# A minibinder against a DUF2147 domain protein

The target is a DUF2147 domain-containing protein from Hyphomicrobiales. Its binding site is a surface of β-strands and adjoining loops, mixing hydrophobic and charged side chains.

Target sequence: MTTTLSMGAGRTGLAALAALLILGAGPASADPAGQWTTPKARVKISDCGGGLCATVIALNEPNDADGQPKVDRNNPDKAKQNRPIIGLSILTGMKPSGDQWLGRIYNPEDGRTYKAYVTEQGGALKVQGCALGGLVCKTQVWKRG

Starting binder: MEELIRELNDAIVEIAKQTSDPDEAKRRFEPAFEELADENGFPEDVREGLLREMIFILPEVLRFNKYDFL

The two are predicted to dock like this:
Amino acid sequence: MTTTLSMGAGRTGLAALAALLILGAGPASADPAGQWTTPKARVKISDCGGGLCATVIALNEPNDADGQPKVDRNNPDKAKQNRPIIGLSILTGMKPSGDQWLGRIYNPEDGRTYKAYVTEQGGALKVQGCALGGLVCKTQVWKRG
Amino acid sequence: MEELIRELNDAIVEIAKQTSDPDEAKRRFEPAFEELADENGFPEDVREGLLREMIFILPEVLRFNKYDFL
């Protein structure tokens, strides 16, 4: 008994090139990008070259007790003490790390910068600022809009 | 160790709610530190160094706790 098998010639090119069709349009608009309301301000988050930044676009109380626009008076650099709070970037250098964004948060009330951890949760941002390498932290919830 | 650090952090935060004066904060923290170290069986030969480090950071904790973010 003789058994014969014939196979048709088929050529399949390994076009592994399509493997690069990961539509990395994942954060095409950067997930935390846009306008957010904080406890005391409104900010705009945008890409600022090497990460995300949050820039103050409005304050709940825009003027000091003298009726003048609030300025960055507690900044340790005297040359910066007269710059308006509106227009400052209070979150800077925000870069992805796991399911968070890591960066820095500036507090004009004491003129100091802290580590920042930002997590998106249910359409809000959990924004945590930490001192002393994470020993003490404070958290705010920012709402979109 | 993780539990002791957490309890010491809580004690610092609680003291910072009660005073912004670093000297008063130190006076309140020292007995709380000793009680927590005793309760957690912390070795006596390292207590002085840890206490000194915790007291060194107190002024910064007080400042951080005083001022809210925007």
């Amino acid at each position: 008994m003789t058994t014969t098998l014939s196979m048709g010639a088929g050529r399949t090119g390994l076009a592994a090139l399509a493997a690069l069709l990961i539509l990395g349009a994942g954060p095409a608009s950067a997930d935390p990008a846009g306008q957010w309301t904080t406890p005391k301000a409104r900010v705009k988050i945008s890409d600022c070259g090497g990460g995300l930044c949050a820039t103050v676009i409005a304050l709940n109380e825009p003027n000091d007790a003298d009726g003048q626009p609030k300025v960055d008076r507690n900044n340790p650099d005297k040359a910066k003490q007269n710059r308006p709070i509106i227009g400052l970037s209070i979150l800077t250098g925000m870069k992805p790390s796991g399911d968070q964004w890591l960066g820095r948060i500036y507090n004009p009330e004491d003129g100091r910068t802290y580590k920042a951890y930002v997590t998106e949760q249910g359409g809000a941002l959990k924004v945590q600022g930490c001192a002393l390498g994470g020993l003490v932290c404070k958290t705010q919830v920012w709402k979109r809009g | 160790m993780e539990e002791l650090i957490r309890e010491l952090n809580d004690a610092i935060v609680e003291i910072a709610k009660q005073t912004s004066d670093p000297d008063e904060a130190k006076r309140r923290f020292e007995p709380a530190f000793e009680e927590l170290a005793d309760e957690n069986g912390f070795p006596e030969d390292v207590r002085e160094g840890l206490l000194r480090e915790m007291i060194f950071i107190l002024p910064e904790v007080l400042r951080f706790n005083k001022y809210d973010f925007l």

The 70-residue binder meets this site mainly through its third helix and C-terminal tail. All structures here are predictions, and each effect comes from comparing modelled interfaces, not from measurement.

## F42L

Binder Phe42 lies in a loop and has no steady contact with the target. With leucine there, predicted affinity increases, and the swap is kept. Leu42 makes no steady contact either, and binder Asn9 loses its hydrogen bond to the backbone of target Leu135, so the contacts do not explain the gain.

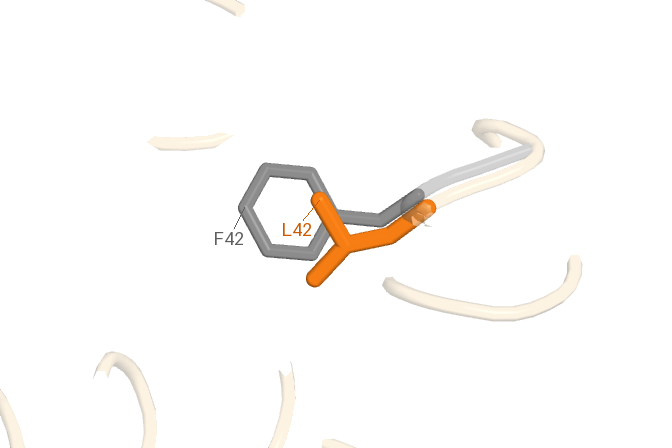
F42L, with the old side chain gray and the new one orange; target residues, blue in these close-ups, are too distant to appear. Here and below, any dashes link polar atoms that lie close in one sampled model; the text counts only contacts that most of the models share.

## R28M

Arg28, in binder helix 2, has no lasting hold on the target. Methionine leaves the modelled interaction about the same and is not adopted. It too stays off the interface.

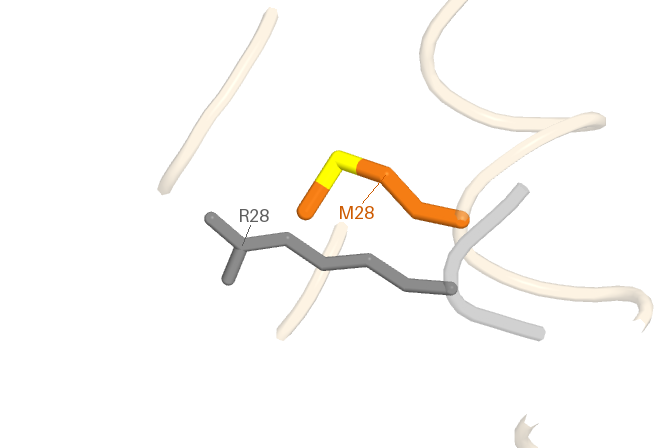
R28M, with no target residue close enough to draw.

## N9M+F69L

Asn9 in binder helix 1 rests on target Leu135, while Phe69 in the tail packs against target Ile105, Asn107, Tyr114, Gly129 and Lys138. The double swap is predicted to destabilize the complex and is dropped. Met9 still touches Leu135. Leu69 keeps the backbone hydrogen bond to target Gln140 but packs only on that residue and Asn107. Leucine may cover this surface less well than a ring, though the two swaps cannot be separated.

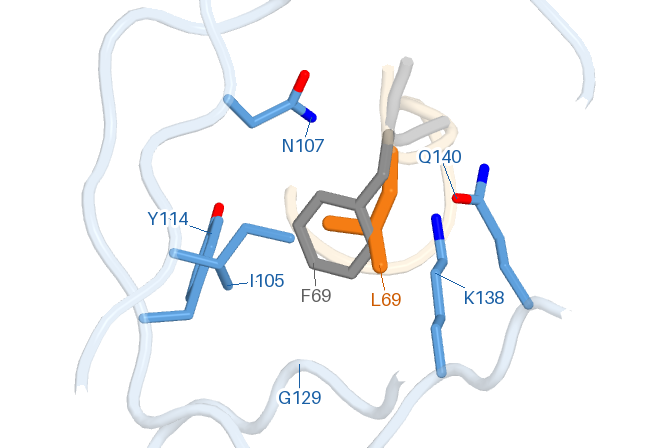
F69L with target Ile105, Asn107, Tyr114, Gly129, Lys138 and Gln140.

## F64Y+F69R

Phe64 in binder helix 3 packs on target Tyr114, Gly129, Cys130, Ala131, Val136, Cys137 and Lys138; Phe69 lies on the neighboring patch around Ile105. The modelled interaction gets much weaker, and the mutant is discarded. It has no reliable pose from which to read contacts. Burying a hydroxyl could be costly, as could placing arginine near Lys138, but neither swap is isolated.

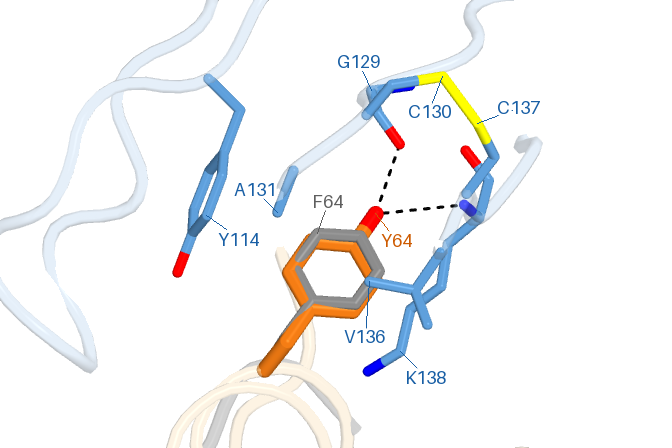
F64Y with target Tyr114, Gly129 to Ala131, and Val136 to Lys138.

## D68E

Asp68 in the binder's tail forms a salt bridge with target Lys138 and a backbone hydrogen bond with Asn107. Predicted affinity holds roughly steady with glutamate, so aspartate stays. Glu68 keeps the hydrogen bond but loses the salt bridge, suggesting that this charge pair contributes little.

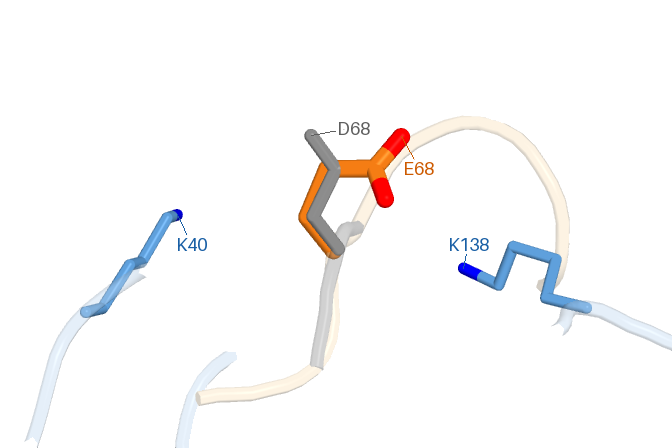
D68E with target Lys40 and Lys138.

## P31Q

Pro31 sits in binder helix 2, without steady target contact. Glutamine is predicted to stabilize the complex and is carried forward. Gln31 also stays off the target, but binder Val13 now packs on target Val136. Proline lacks the amide hydrogen that helices use for bonding, so removing it may help the binder settle against the site.

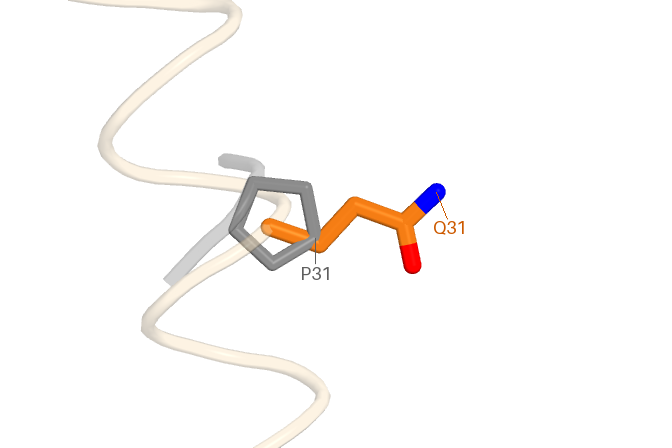
P31Q, with no target residue within drawing range.

## R28M with Gln31 present

The swap of binder Arg28, still without steady target contact, is repeated on the best design so far. The modelled interaction is essentially unchanged, and arginine remains. Met28 touches nothing on the target consistently, and a new contact between binder Arg63 and target Asp110 brings no evident benefit.

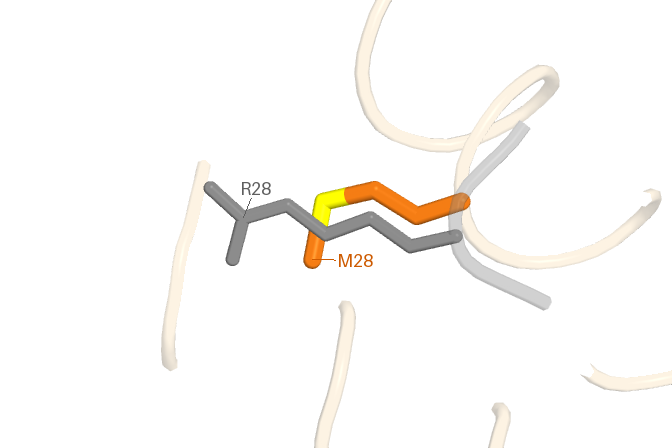
R28M again, with no target residue near enough to show.

## A16G

Ala16 in binder helix 1 has no regular contact with the target. Removing its methyl group makes little difference to predicted affinity, and the swap is set aside. Gly16 forms no contact, and binder Val13 slips off target Val136, apparently a dispensable interaction.

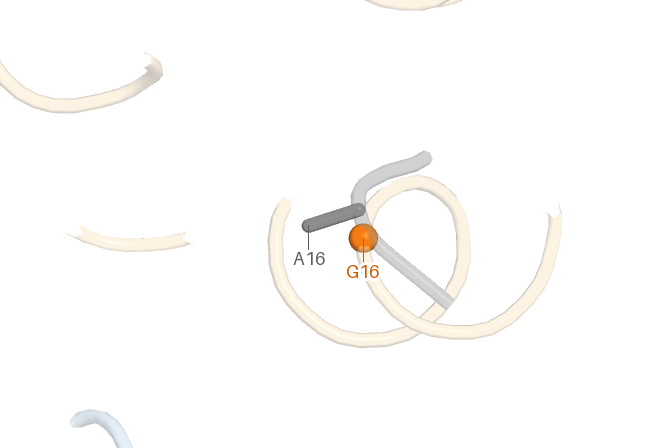
A16G, with no target residue close enough to draw.

## F64M

Binder Phe64 spreads its ring across the patch formed by target Tyr114, Gly129 to Ala131, and Val136 to Lys138. With methionine, predicted affinity decreases sharply, so phenylalanine stays. Met64 keeps the backbone hydrogen bond to Lys138 but no longer packs on Gly129, Ala131 or Lys138. Binder Asn9 and Val13 also leave the target as Ile57 moves in. A flexible chain seems a poor substitute for a broad, flat ring.

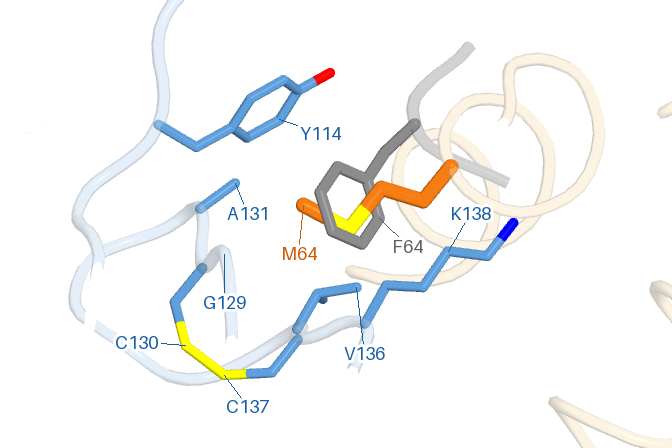
F64M with target Tyr114, Gly129 to Ala131, and Val136 to Lys138.

## L70E

Leu70, the binder's last residue, packs on target Leu59, Ile90 and Pro108 and makes backbone hydrogen bonds with Thr38 and Lys40. Glutamate is predicted to destabilize the complex severely and is rejected. Glu70 loses those bonds and leaves Leu59 and Ile90, lying instead against Pro108 and Glu109 with a backbone bond to Asn107. Lost hydrophobic burial and repulsion from Glu109 are the likely costs.

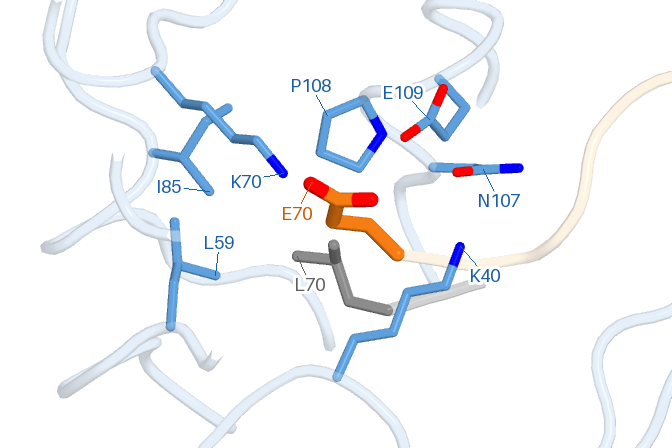
L70E with target residues including Lys40, Leu59, Asn107, Pro108 and Glu109.

## V13A+E60A

Val13 in binder helix 1 packs on target Leu135 and Val136. Glu60 in helix 3 touches target Leu132 and forms a salt bridge with Arg112. With alanine at both positions, the modelled interaction gets weaker, and neither swap is kept. Ala13 loses steady contact, while Ala60 retains Leu132 but cannot pair with Arg112. Either loss could be responsible.

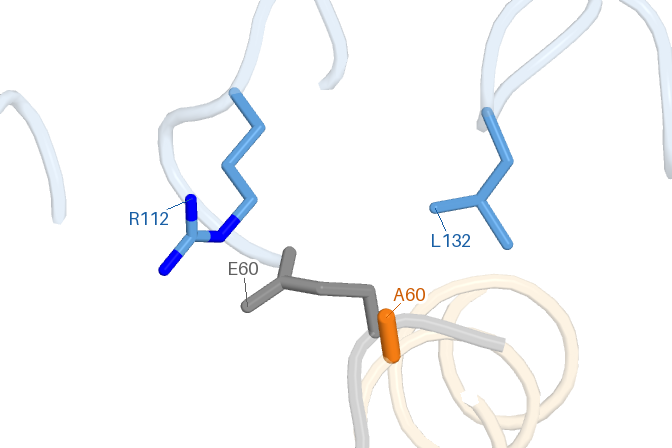
E60A with target Arg112 and Leu132.

## V61M

Val61 in binder helix 3 rests on target Val136. Predicted affinity decreases steeply with methionine, so valine is retained. Met61 reaches target Leu132 as well as Val136, but binder Asn9 and Val13 lose their target contacts. The longer side chain probably crowds this junction and displaces helix 1.

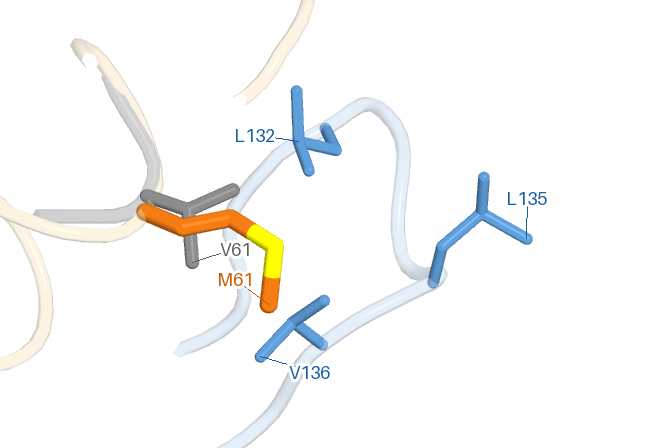
V61M with target Leu132, Leu135 and Val136.

## F64L

Leucine now replaces the ring of binder Phe64 on the patch around target Tyr114, Gly129 and Cys137. The modelled interaction gets far weaker, and the swap is dropped. Leu64 keeps the backbone bond to Lys138 but packs only on Tyr114, Val136 and Cys137, and helix 1 again loses contact. As with methionine, hydrophobicity without the ring's shape appears insufficient.

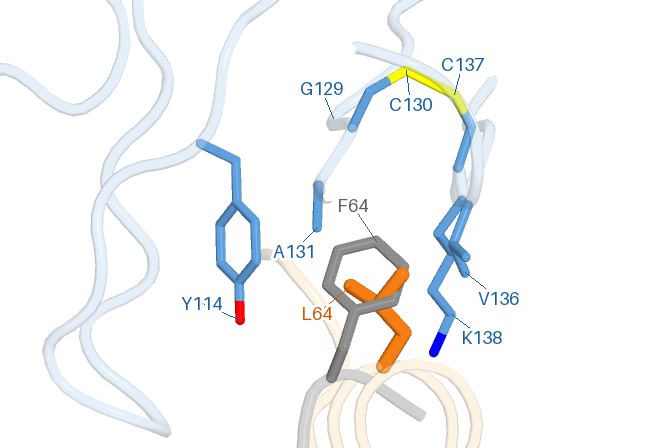
F64L with target Tyr114, Gly129 to Ala131, and Val136 to Lys138.

## F64A+N65E

This mutant changes binder Phe64, with its broad contact from target Tyr114 across to Lys138, and neighboring Asn65, which only grazes Lys138. Predicted affinity decreases greatly, and the pair is discarded. Ala64 and Glu65 each pack only on Val136 and make backbone bonds to Lys138, while the tail loses bonds to target Asn107 and Lys40. Ring loss would fit the other swaps at position 64, although Glu65 may contribute.

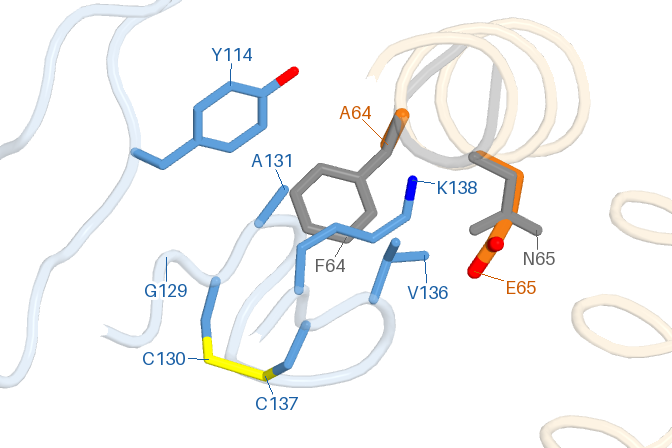
F64A+N65E with target Tyr114, Gly129 to Ala131, and Val136 to Lys138.

## A16G+P59R

Neither Ala16 in binder helix 1 nor Pro59 in helix 3 has steady target contact. Together the swaps are predicted to stabilize the complex greatly, and the mutant becomes the best design so far. The new residues also stay off the target, and binder Val13 loses target Val136, so the contacts offer no explanation. Since A16G alone changed little, the gain probably comes from P59R or from the combination. Removing proline may steady the helix that carries Val61 and Phe64.

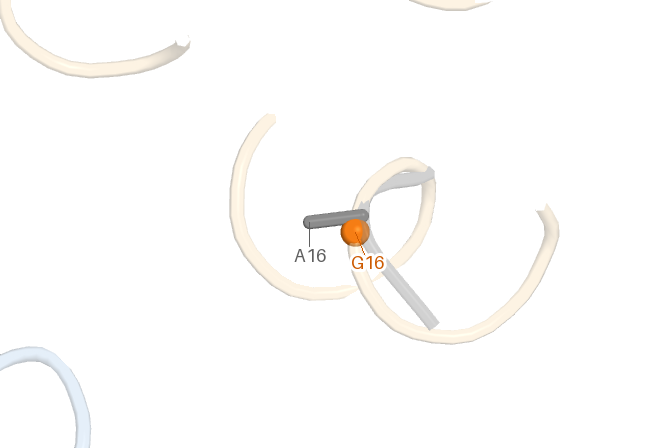
A16G, with no target residue within drawing range.

## V13F+Y67W

Binder Val13 now touches only target Leu135. Tyr67 in the tail packs on target Glu109 and Asp110 and makes backbone hydrogen bonds with Asn107 and Lys138. The modelled interaction gets much weaker, and the mutant is not kept. Its pose is too uncertain to assign contacts. Either larger side chain might obstruct the fit.

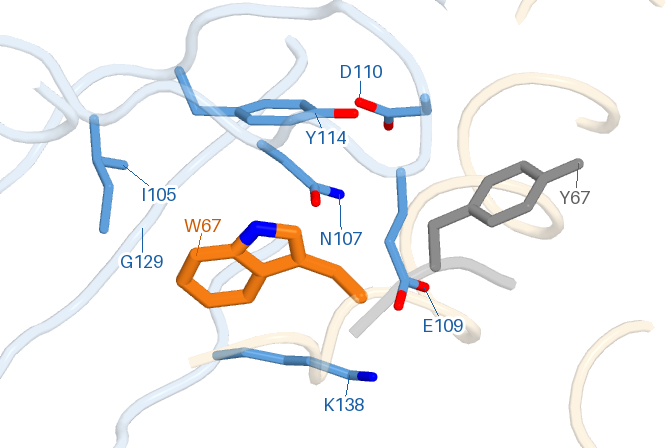
Y67W with target Ile105, Asn107, Glu109, Asp110, Tyr114, Gly129 and Lys138.

## The resulting design and what the target favors

The best design overall carries A16G+P31Q+F42L+P59R, with a confidently modelled interface and much higher predicted affinity than the start.

Final binder: MEELIRELNDAIVEIGKQTSDPDEAKRRFEQAFEELADENGLPEDVREGLLREMIFILREVLRFNKYDFL

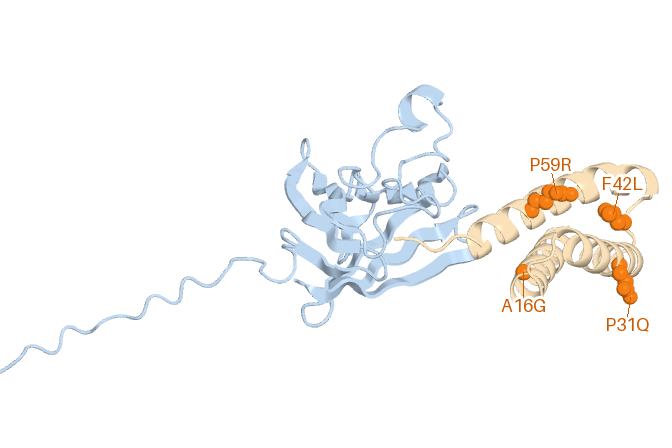
The final complex, with the target pale blue, the binder pale orange and the changed side chains as orange spheres.

Every retained swap lies outside the contact surface, and the predictions favor versions without proline at binder positions 31 and 59, perhaps because the helices form more readily.

At the interface, they favor phenylalanine at binder position 64, across target Tyr114, Gly129 and Cys137; compact valine at 61, against Val136; and hydrophobic leucine at 70, against Leu59, Ile90 and Pro108. The tail's backbone bonds to target Thr38, Lys40, Asn107, Lys138 and Gln140 complete the fit, and position 68 accepts either acidic residue. Paired swaps give more tentative support for keeping binder Phe69, Tyr67, Val13 and the Glu60 salt bridge to target Arg112. The changes to avoid are an aliphatic replacement for the ring at 64, a longer side chain at 61, and an acidic side chain at 70 beside target Glu109.